The starting design is an 84-residue minibinder that lays its first and third helices against a mostly helical patch of an orphan protein from Pseudoalteromonas.

Target sequence: MNQAVLFNDDVSFDAQLQQLTFSAMANGQLIQCVIELTNFKLANKNEALVYFQLYKFDYEELAEQLIEDEEYDDNGLIVITQEF

Starting design: MPRRRRRRELRLLERKKEQLIRMVRDVNRYFNQEDLVDIDEFVDDAIKAIAQTKDLAELEAVRRRVFATFLLRARRVQRRRRRR

Backbone model:
């Protein structure tokens, strides 16, 4: 089933968890996508925004594939563990 | 078989280049309020380096270098905002 996935420009960063969060609209639903970083540490929101900006299309492509494959976690989130 | 895989790889490379150039230009707008002259030069150099890459591994090396440069700029901006 072909579904349009539209990503919002709403990235946020949690420095303690080292997570970036952004949302998408798919199938009329708001879907939260979380990037979990384990191998390097972003010190603050500005660094996180630069990182996300430079890898945005790669992360959106991963999220779109996971949404298409219906790989939601137990909380309904799309969780991305790929680091670049 | 290798020719079809090579042609597909080259198409992917050119798509990734175009995407990264767009992202680099957008990051430049993010920093223009703080350090206009220096960031414009870095963006121009990054775009040239991206355009000259010949495979995906080379492109990823350039992206990491661009990320490191912008990360240093983000850290400088953040430290200035925290001065008393």
């Amino acid at each position: 089933m072909n579904q349009a996935v539209l990503f919002n420009d709403d990235v946020s960063f949690d420095a303690q968890l080292q997570q970036l969060t952004f949302s998408a609209m798919a199938n009329g639903q708001l879907i939260q996508c979380v990037i979990e970083l384990t191998n390097f540490k972003l010190a603050n929101k500005n660094e996180a925004l630069v990182y996300f900006q430079l890898y945005k299309f790669d992360y959106e492509e991963l999220a779109e594939q996971l949404i298409e494959d219906e790989e939601y976690d137990d909380n309904g989130l799309i969780v991305i563990t790929q680091e670049f | 078989m290798p020719r079809r895989r090579r042609r597909r790889e080259l198409r992917l490379l050119e798509r990734k280049k175009e995407q990264l150039i767009r992202m680099v230009r957008d990051v430049n707008r993010y920093f223009n309020q703080e350090d206009l002259v220096d960031i414009d030069e870095f963006v121009d150099d990054a775009i040239k380096a991206i355009a000259q890459t010949k495979d995906l591994a080379e492109l990823e090396a350039v992206r990491r270098r661009v990320f490191a440069t912008f990360l240093l700029r983000a850290r400088r901006v953040q430290r200035r905002r925290r001065r008393r």

Helix 3 of the binder covers the target's nonpolar Val50, Tyr51, Leu54 and Tyr55, with salt bridges to target Glu47 and Asp58 on either side. Helix 1 runs alongside, from target Leu49 past Gln53 and Phe57 to Glu61. Binding was never measured, and every structure and outcome here is a computed prediction. Each mutant changes only the binder and is compared with the incumbent, the best design so far.

The first mutant is Phe67Trp, in helix 3, where the phenyl ring rests on target Val50, Tyr51 and Leu54. Predicted affinity is lower than the starting design's, and no reliable pose emerges. The larger indole may be too much to fit between the helices.

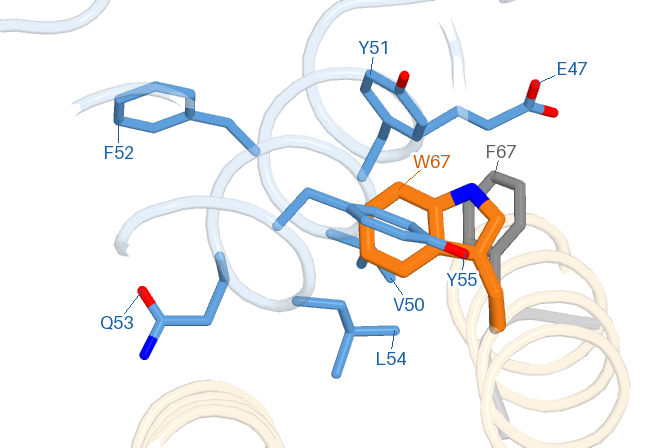
Phe67Trp overlaid on the incumbent's pose near target Val50, Tyr51 and Leu54, with the old side chain gray, the new one orange and target residues blue. Dashes in these pictures mark polar contacts in a single prediction; the discussion ignores those that don't recur across predictions.

Phe67Ile/Arg75Met replaces the same ring along with an arginine that lies against target Glu47 and forms a salt bridge to it. The pair is predicted to be deleterious, and its placement is uncertain. Methionine cannot keep the salt bridge, a plausible cost, but the effects of the two changes cannot be separated.

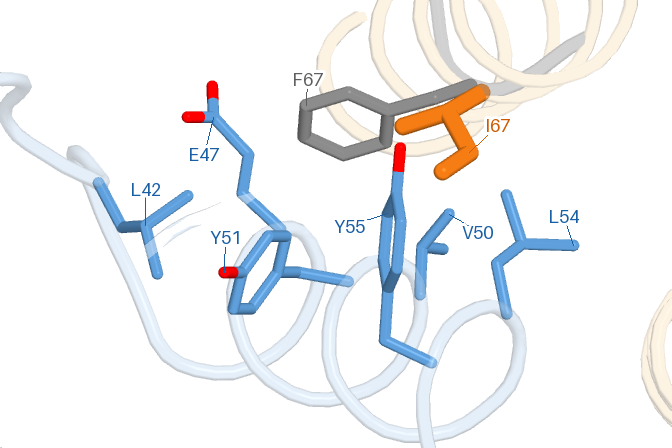
Phe67Ile overlaid on the incumbent's pose near target Val50, Tyr51 and Leu54.

Phe67Met puts a flexible chain in place of the ring that touches target Val50, Tyr51 and Leu54. It is predicted to be neutral and is not kept. Methionine retains target Tyr51 and Leu54 and trades Val50 for Tyr55, suggesting that this site does not require an aromatic residue.

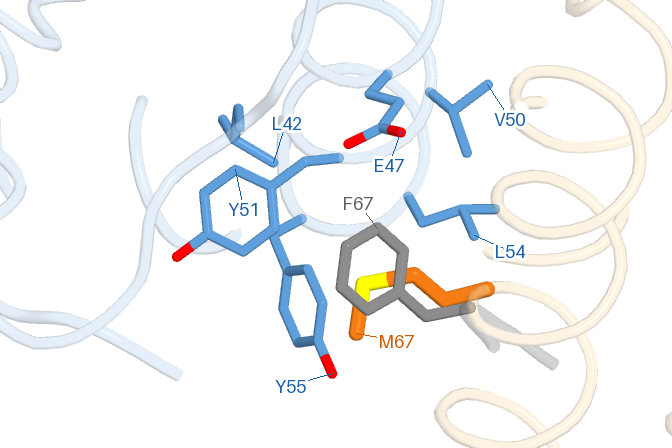
Phe67Met near target Val50, Tyr51, Leu54 and Tyr55.

One turn along helix 3, Phe70Glu replaces a ring that covers target Val50 and Leu54. This mutant is predicted to bind more weakly, with no dependable pose. A carboxylate here would probably have to shed water against side chains that offer it no polar partner.

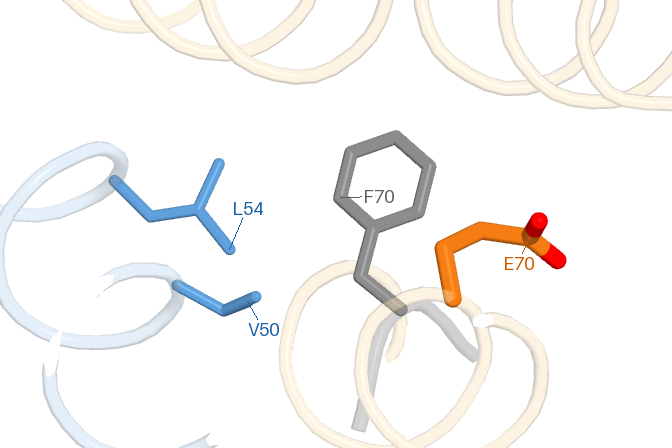
Phe70Glu overlaid on the incumbent's pose beside target Val50 and Leu54.

Arg63Tyr changes a helix 3 residue that both leans on target Tyr55 and pairs with target Asp58. It scores below the incumbent, and its position on the target is unresolved. Tyrosine could in principle pack against another ring, but it lacks the charge that complements the aspartate.

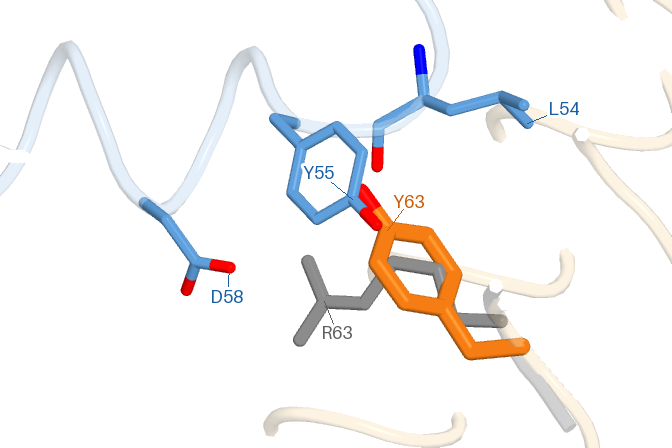
Arg63Tyr overlaid on the incumbent's pose near target Leu54, Tyr55 and Asp58.

Leu71Ala shortens a helix 3 side chain that lies against target Glu47. The change is expected to hurt, and the complex cannot be modelled with confidence. Even a glutamate offers methylene groups to pack against, and alanine is probably too short to cover them.

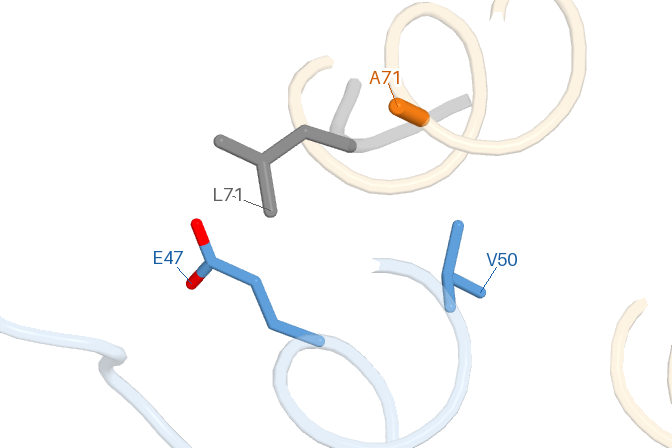
Leu71Ala beside target Glu47 and Val50.

In helix 1, Gln19Met alters the residue resting on target Phe57. Predicted affinity drops, and the pose is uncertain. Methionine usually suits an aromatic neighbor, so the contacts do not explain this result.

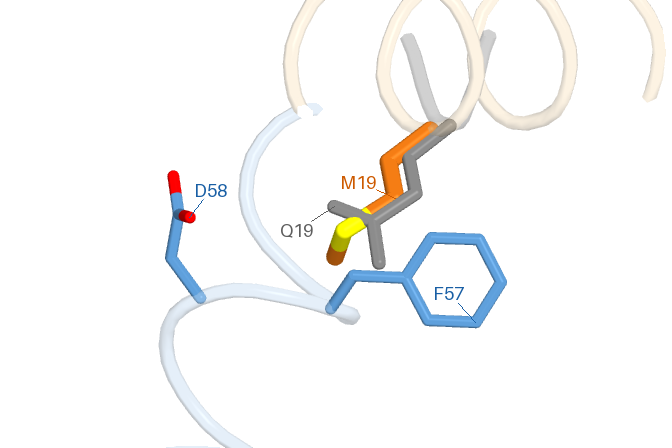
Gln19Met overlaid on the incumbent's pose near target Phe57 and Asp58.

Tyr30Gln/Arg63Glu removes a helix 1 ring from target Leu49 and reverses the charge beside target Tyr55 and Asp58. Weaker binding is predicted, without a trustworthy pose. The glutamate could repel the aspartate and the glutamine could leave the leucine less covered, though neither change is tested alone.

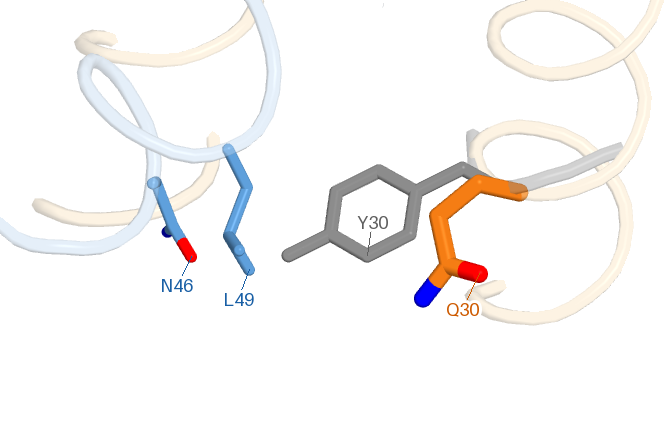
Tyr30Gln overlaid on the incumbent's pose near target Asn46 and Leu49.

Arg63Phe offers a wholly nonpolar ring where arginine meets target Tyr55 and Asp58. It is predicted to be deleterious and finds no convincing placement. Tyrosine, glutamate and phenylalanine all forfeit the salt bridge, which points to the positive charge as the important feature.

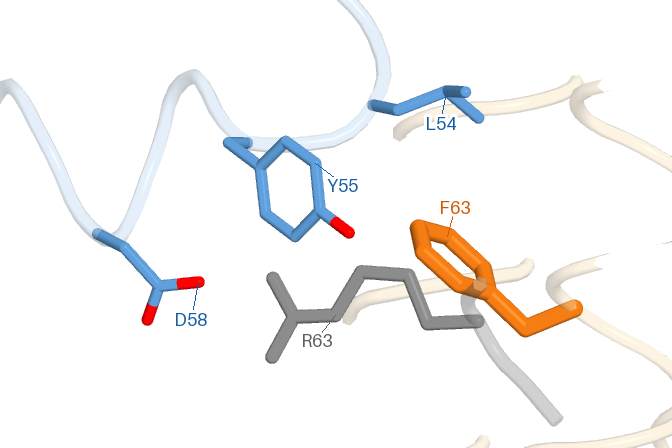
Arg63Phe near target Leu54, Tyr55 and Asp58.

Gln19Met/Phe70Arg changes the binder's contact with target Phe57 and its ring over target Val50 and Leu54. The mutant scores below the incumbent, with its pose undetermined. Gln19Met is already unfavorable alone, so the arginine's share is unknown, although a charge of either sign seems ill suited to this nonpolar spot.

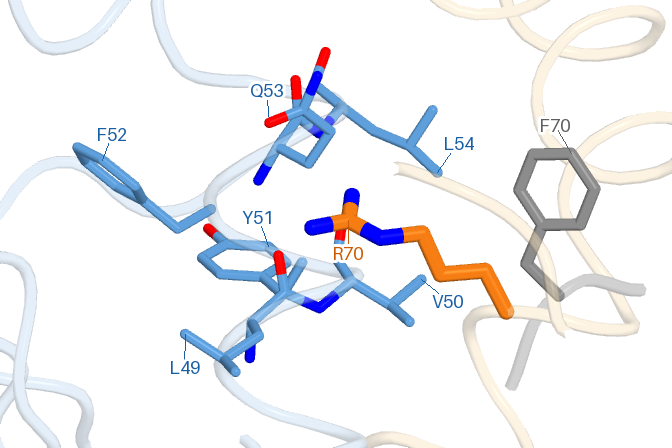
Phe70Arg overlaid on the incumbent's pose near target Val50 and Leu54.

Arg64Leu changes a helix 3 residue that only grazes target Tyr55 and Phe84. Predicted affinity is lower, and no reliable complex forms in the model. Such light contacts do not account for the loss, though the arginine's charge may matter near an acidic target.

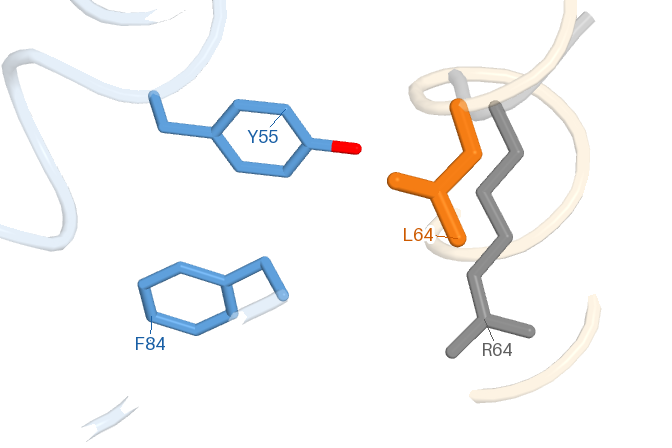
Arg64Leu overlaid on the incumbent's pose near target Tyr55 and Phe84.

Phe31Leu trims a helix 1 side chain that sits on target Val50. Predicted affinity is about unchanged, so the incumbent stays. Leucine hardly reaches the valine, and the binder shifts. Its Val27, Phe67 and Leu71 gain contacts with target Leu54, Tyr55 and Val50, respectively. Meanwhile its Lys16 loses the salt bridge to target Asp58, and its Gln19 and Met23 part from target Phe57 and Lys56. The gains and losses appear to cancel.

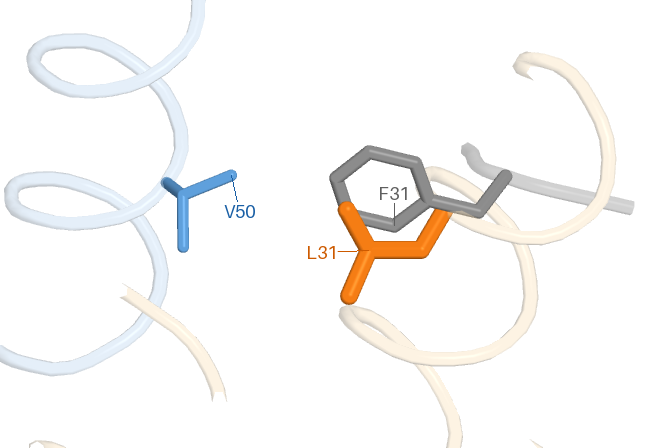
Phe31Leu beside target Val50.

Leu20Phe enlarges a helix 1 residue that just brushes target Leu54. The mutant scores level with the incumbent and is set aside. The ring does settle onto that leucine, as do binder Met23 and Val27, so more contact need not mean higher predicted affinity.

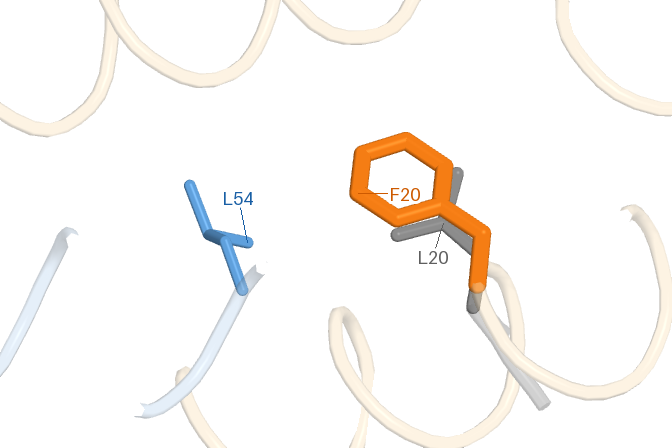
Leu20Phe beside target Leu54.

Arg64Val puts a short, branched residue in place of the arginine that skims target Tyr55 and Phe84. It is expected to hurt, and the pose is doubtful. As with leucine, the contacts give no explanation, but both changes remove a positive charge.

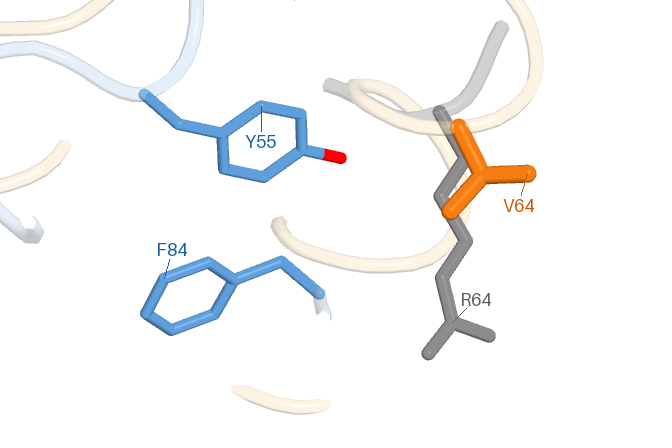
Arg64Val near target Tyr55 and Phe84.

Val66Ser/Leu71Ala reduces two helix 3 side chains, which touch target Leu54 and Glu47, respectively. The pair is predicted to bind more weakly and has no well-defined pose. Leu71Ala is unfavorable by itself, so little can be concluded about the serine.

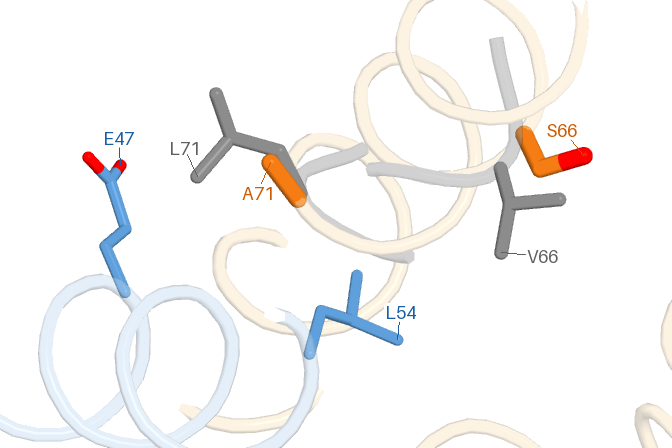
Val66Ser/Leu71Ala overlaid on the incumbent's pose near target Glu47 and Leu54.

Phe67Val places a small, branched side chain where the ring meets target Val50, Tyr51 and Leu54. Predicted affinity is higher, and this mutant becomes the incumbent. Valine touches target Leu54 and Tyr55, while binder Leu71 now reaches target Phe40, Val50 and Tyr51. Binder Val66 loses its contact with target Leu54, and binder Phe70 its contact with target Val50. Less bulk seems to let helix 3 reseat, which fits the loss with tryptophan and the tie with methionine. The similar isoleucine was tried only with Arg75Met, which may have masked its effect.

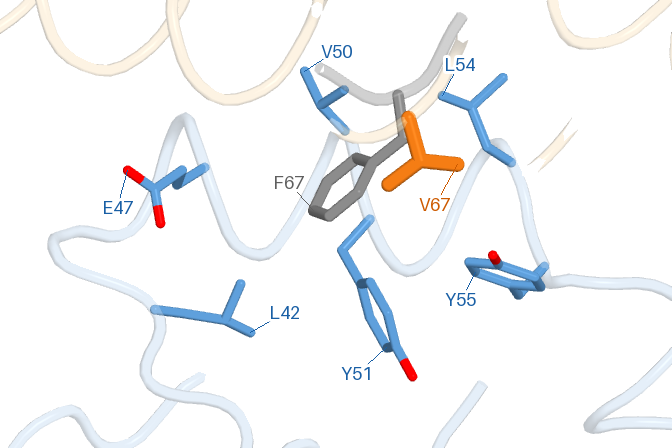
Phe67Val near target Val50, Tyr51, Leu54 and Tyr55.

With Val67 in place, Gln19Met/Arg75Trp replaces the glutamine at target Phe57 and the arginine that now touches target Ala43 as well as pairing with Glu47. Predicted affinity is far lower, and no credible pose remains. Both mutants lacking Arg75 give up its salt bridge, a likely cost, but each carries another change, here one already unfavorable alone.

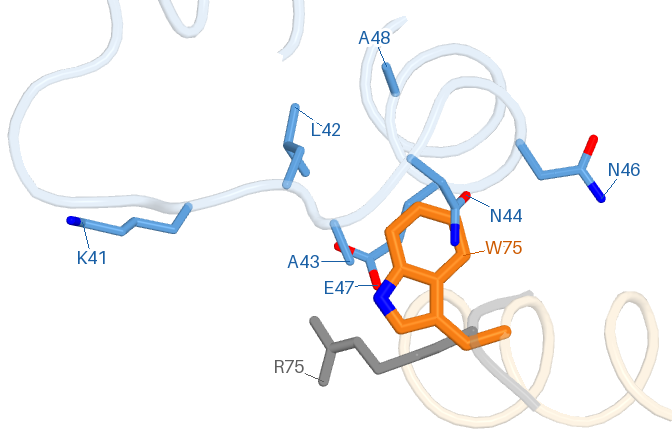
Arg75Trp overlaid on the incumbent's pose near target Ala43, Asn44 and Glu47.

Met23Ser shortens a helix 1 residue that spreads across target Gln53, Lys56 and Phe57. The mutant is predicted to bind far more tightly and takes over as the incumbent, retaining Val67. Serine hydrogen-bonds to the backbone of target Gln53 and sits against Leu54, while binder Val27 picks up contact with target Gln53. The small side chain probably lets the helices approach closely, with its hydroxyl well suited to a backbone partner.

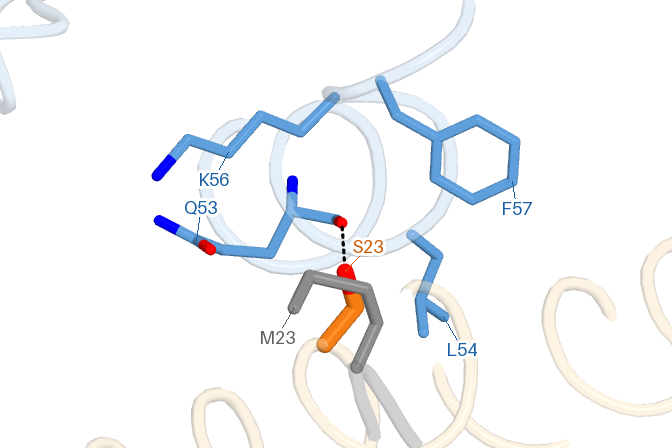
Met23Ser near target Gln53, Leu54, Lys56 and Phe57.

Leu12Gln/Ala74Val builds on Ser23 and Val67, changing a helix 1 leucine with no lasting target contact and a helix 3 alanine that touches target Asn46 and Glu47. The pair is predicted to be beneficial, and both changes are kept. Gln12 also makes no consistent contact, Val74 keeps the alanine's partners, and binder Phe70 regains target Val50. Valine may fill its site more fully and glutamine may suit an exposed position, but neither can be credited alone.

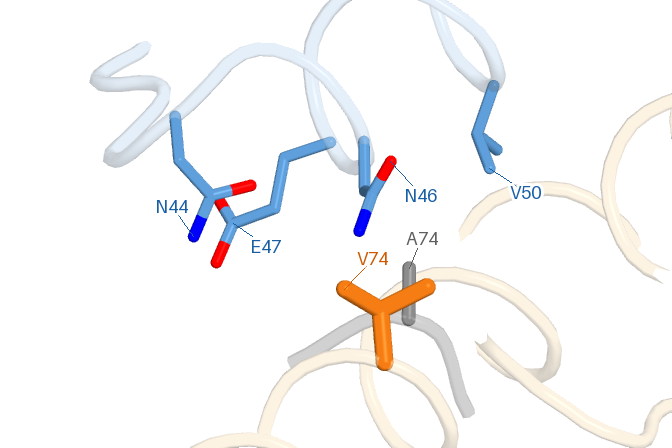
Ala74Val near target Asn44, Asn46, Glu47 and Val50.

The best design overall is therefore Leu12Gln/Met23Ser/Phe67Val/Ala74Val. It scores far above the starting design, and its interface is predicted with confidence.

Final design: MPRRRRRRELRQLERKKEQLIRSVRDVNRYFNQEDLVDIDEFVDDAIKAIAQTKDLAELEAVRRRVVATFLLRVRRVQRRRRRR

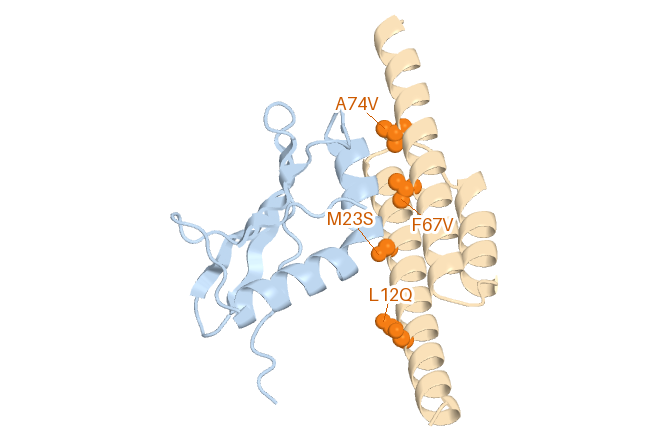
The whole final complex, with the target pale blue, the binder pale orange and the side chains that differ from the start as orange spheres.

The predictions favor a close, mostly nonpolar fit around the target's Val50 and Leu54. Binder Leu20, Val27, Phe31, Val67, Phe70 and Leu71 supply this cover, extended by Tyr30 over target Leu49 and Val74 over target Asn46 and Glu47. The largest predicted gain comes from a small serine at binder position 23 that bonds to the target backbone, and a compact valine is favored at 67. Binder position 70 appears to need a nonpolar side chain and position 71 more reach than alanine, whereas leucine at 31 and phenylalanine at 20 make little predicted difference.

Around this center, the predictions favor positive charge, with binder Lys16 and Arg63 pairing with target Asp58 and binder Arg75 with target Glu47. The evidence is most direct for Arg63. Binder Arg64 and Gln19 also seem worth keeping, for reasons their contacts leave unclear, while binder Glu60 sits near the like-charged target Asp58 and remains untested. The choices to avoid, on these predictions, are extra bulk at binder position 67, a charge at 70, methionine at 19, and nonpolar or aromatic replacements for the arginines facing the target.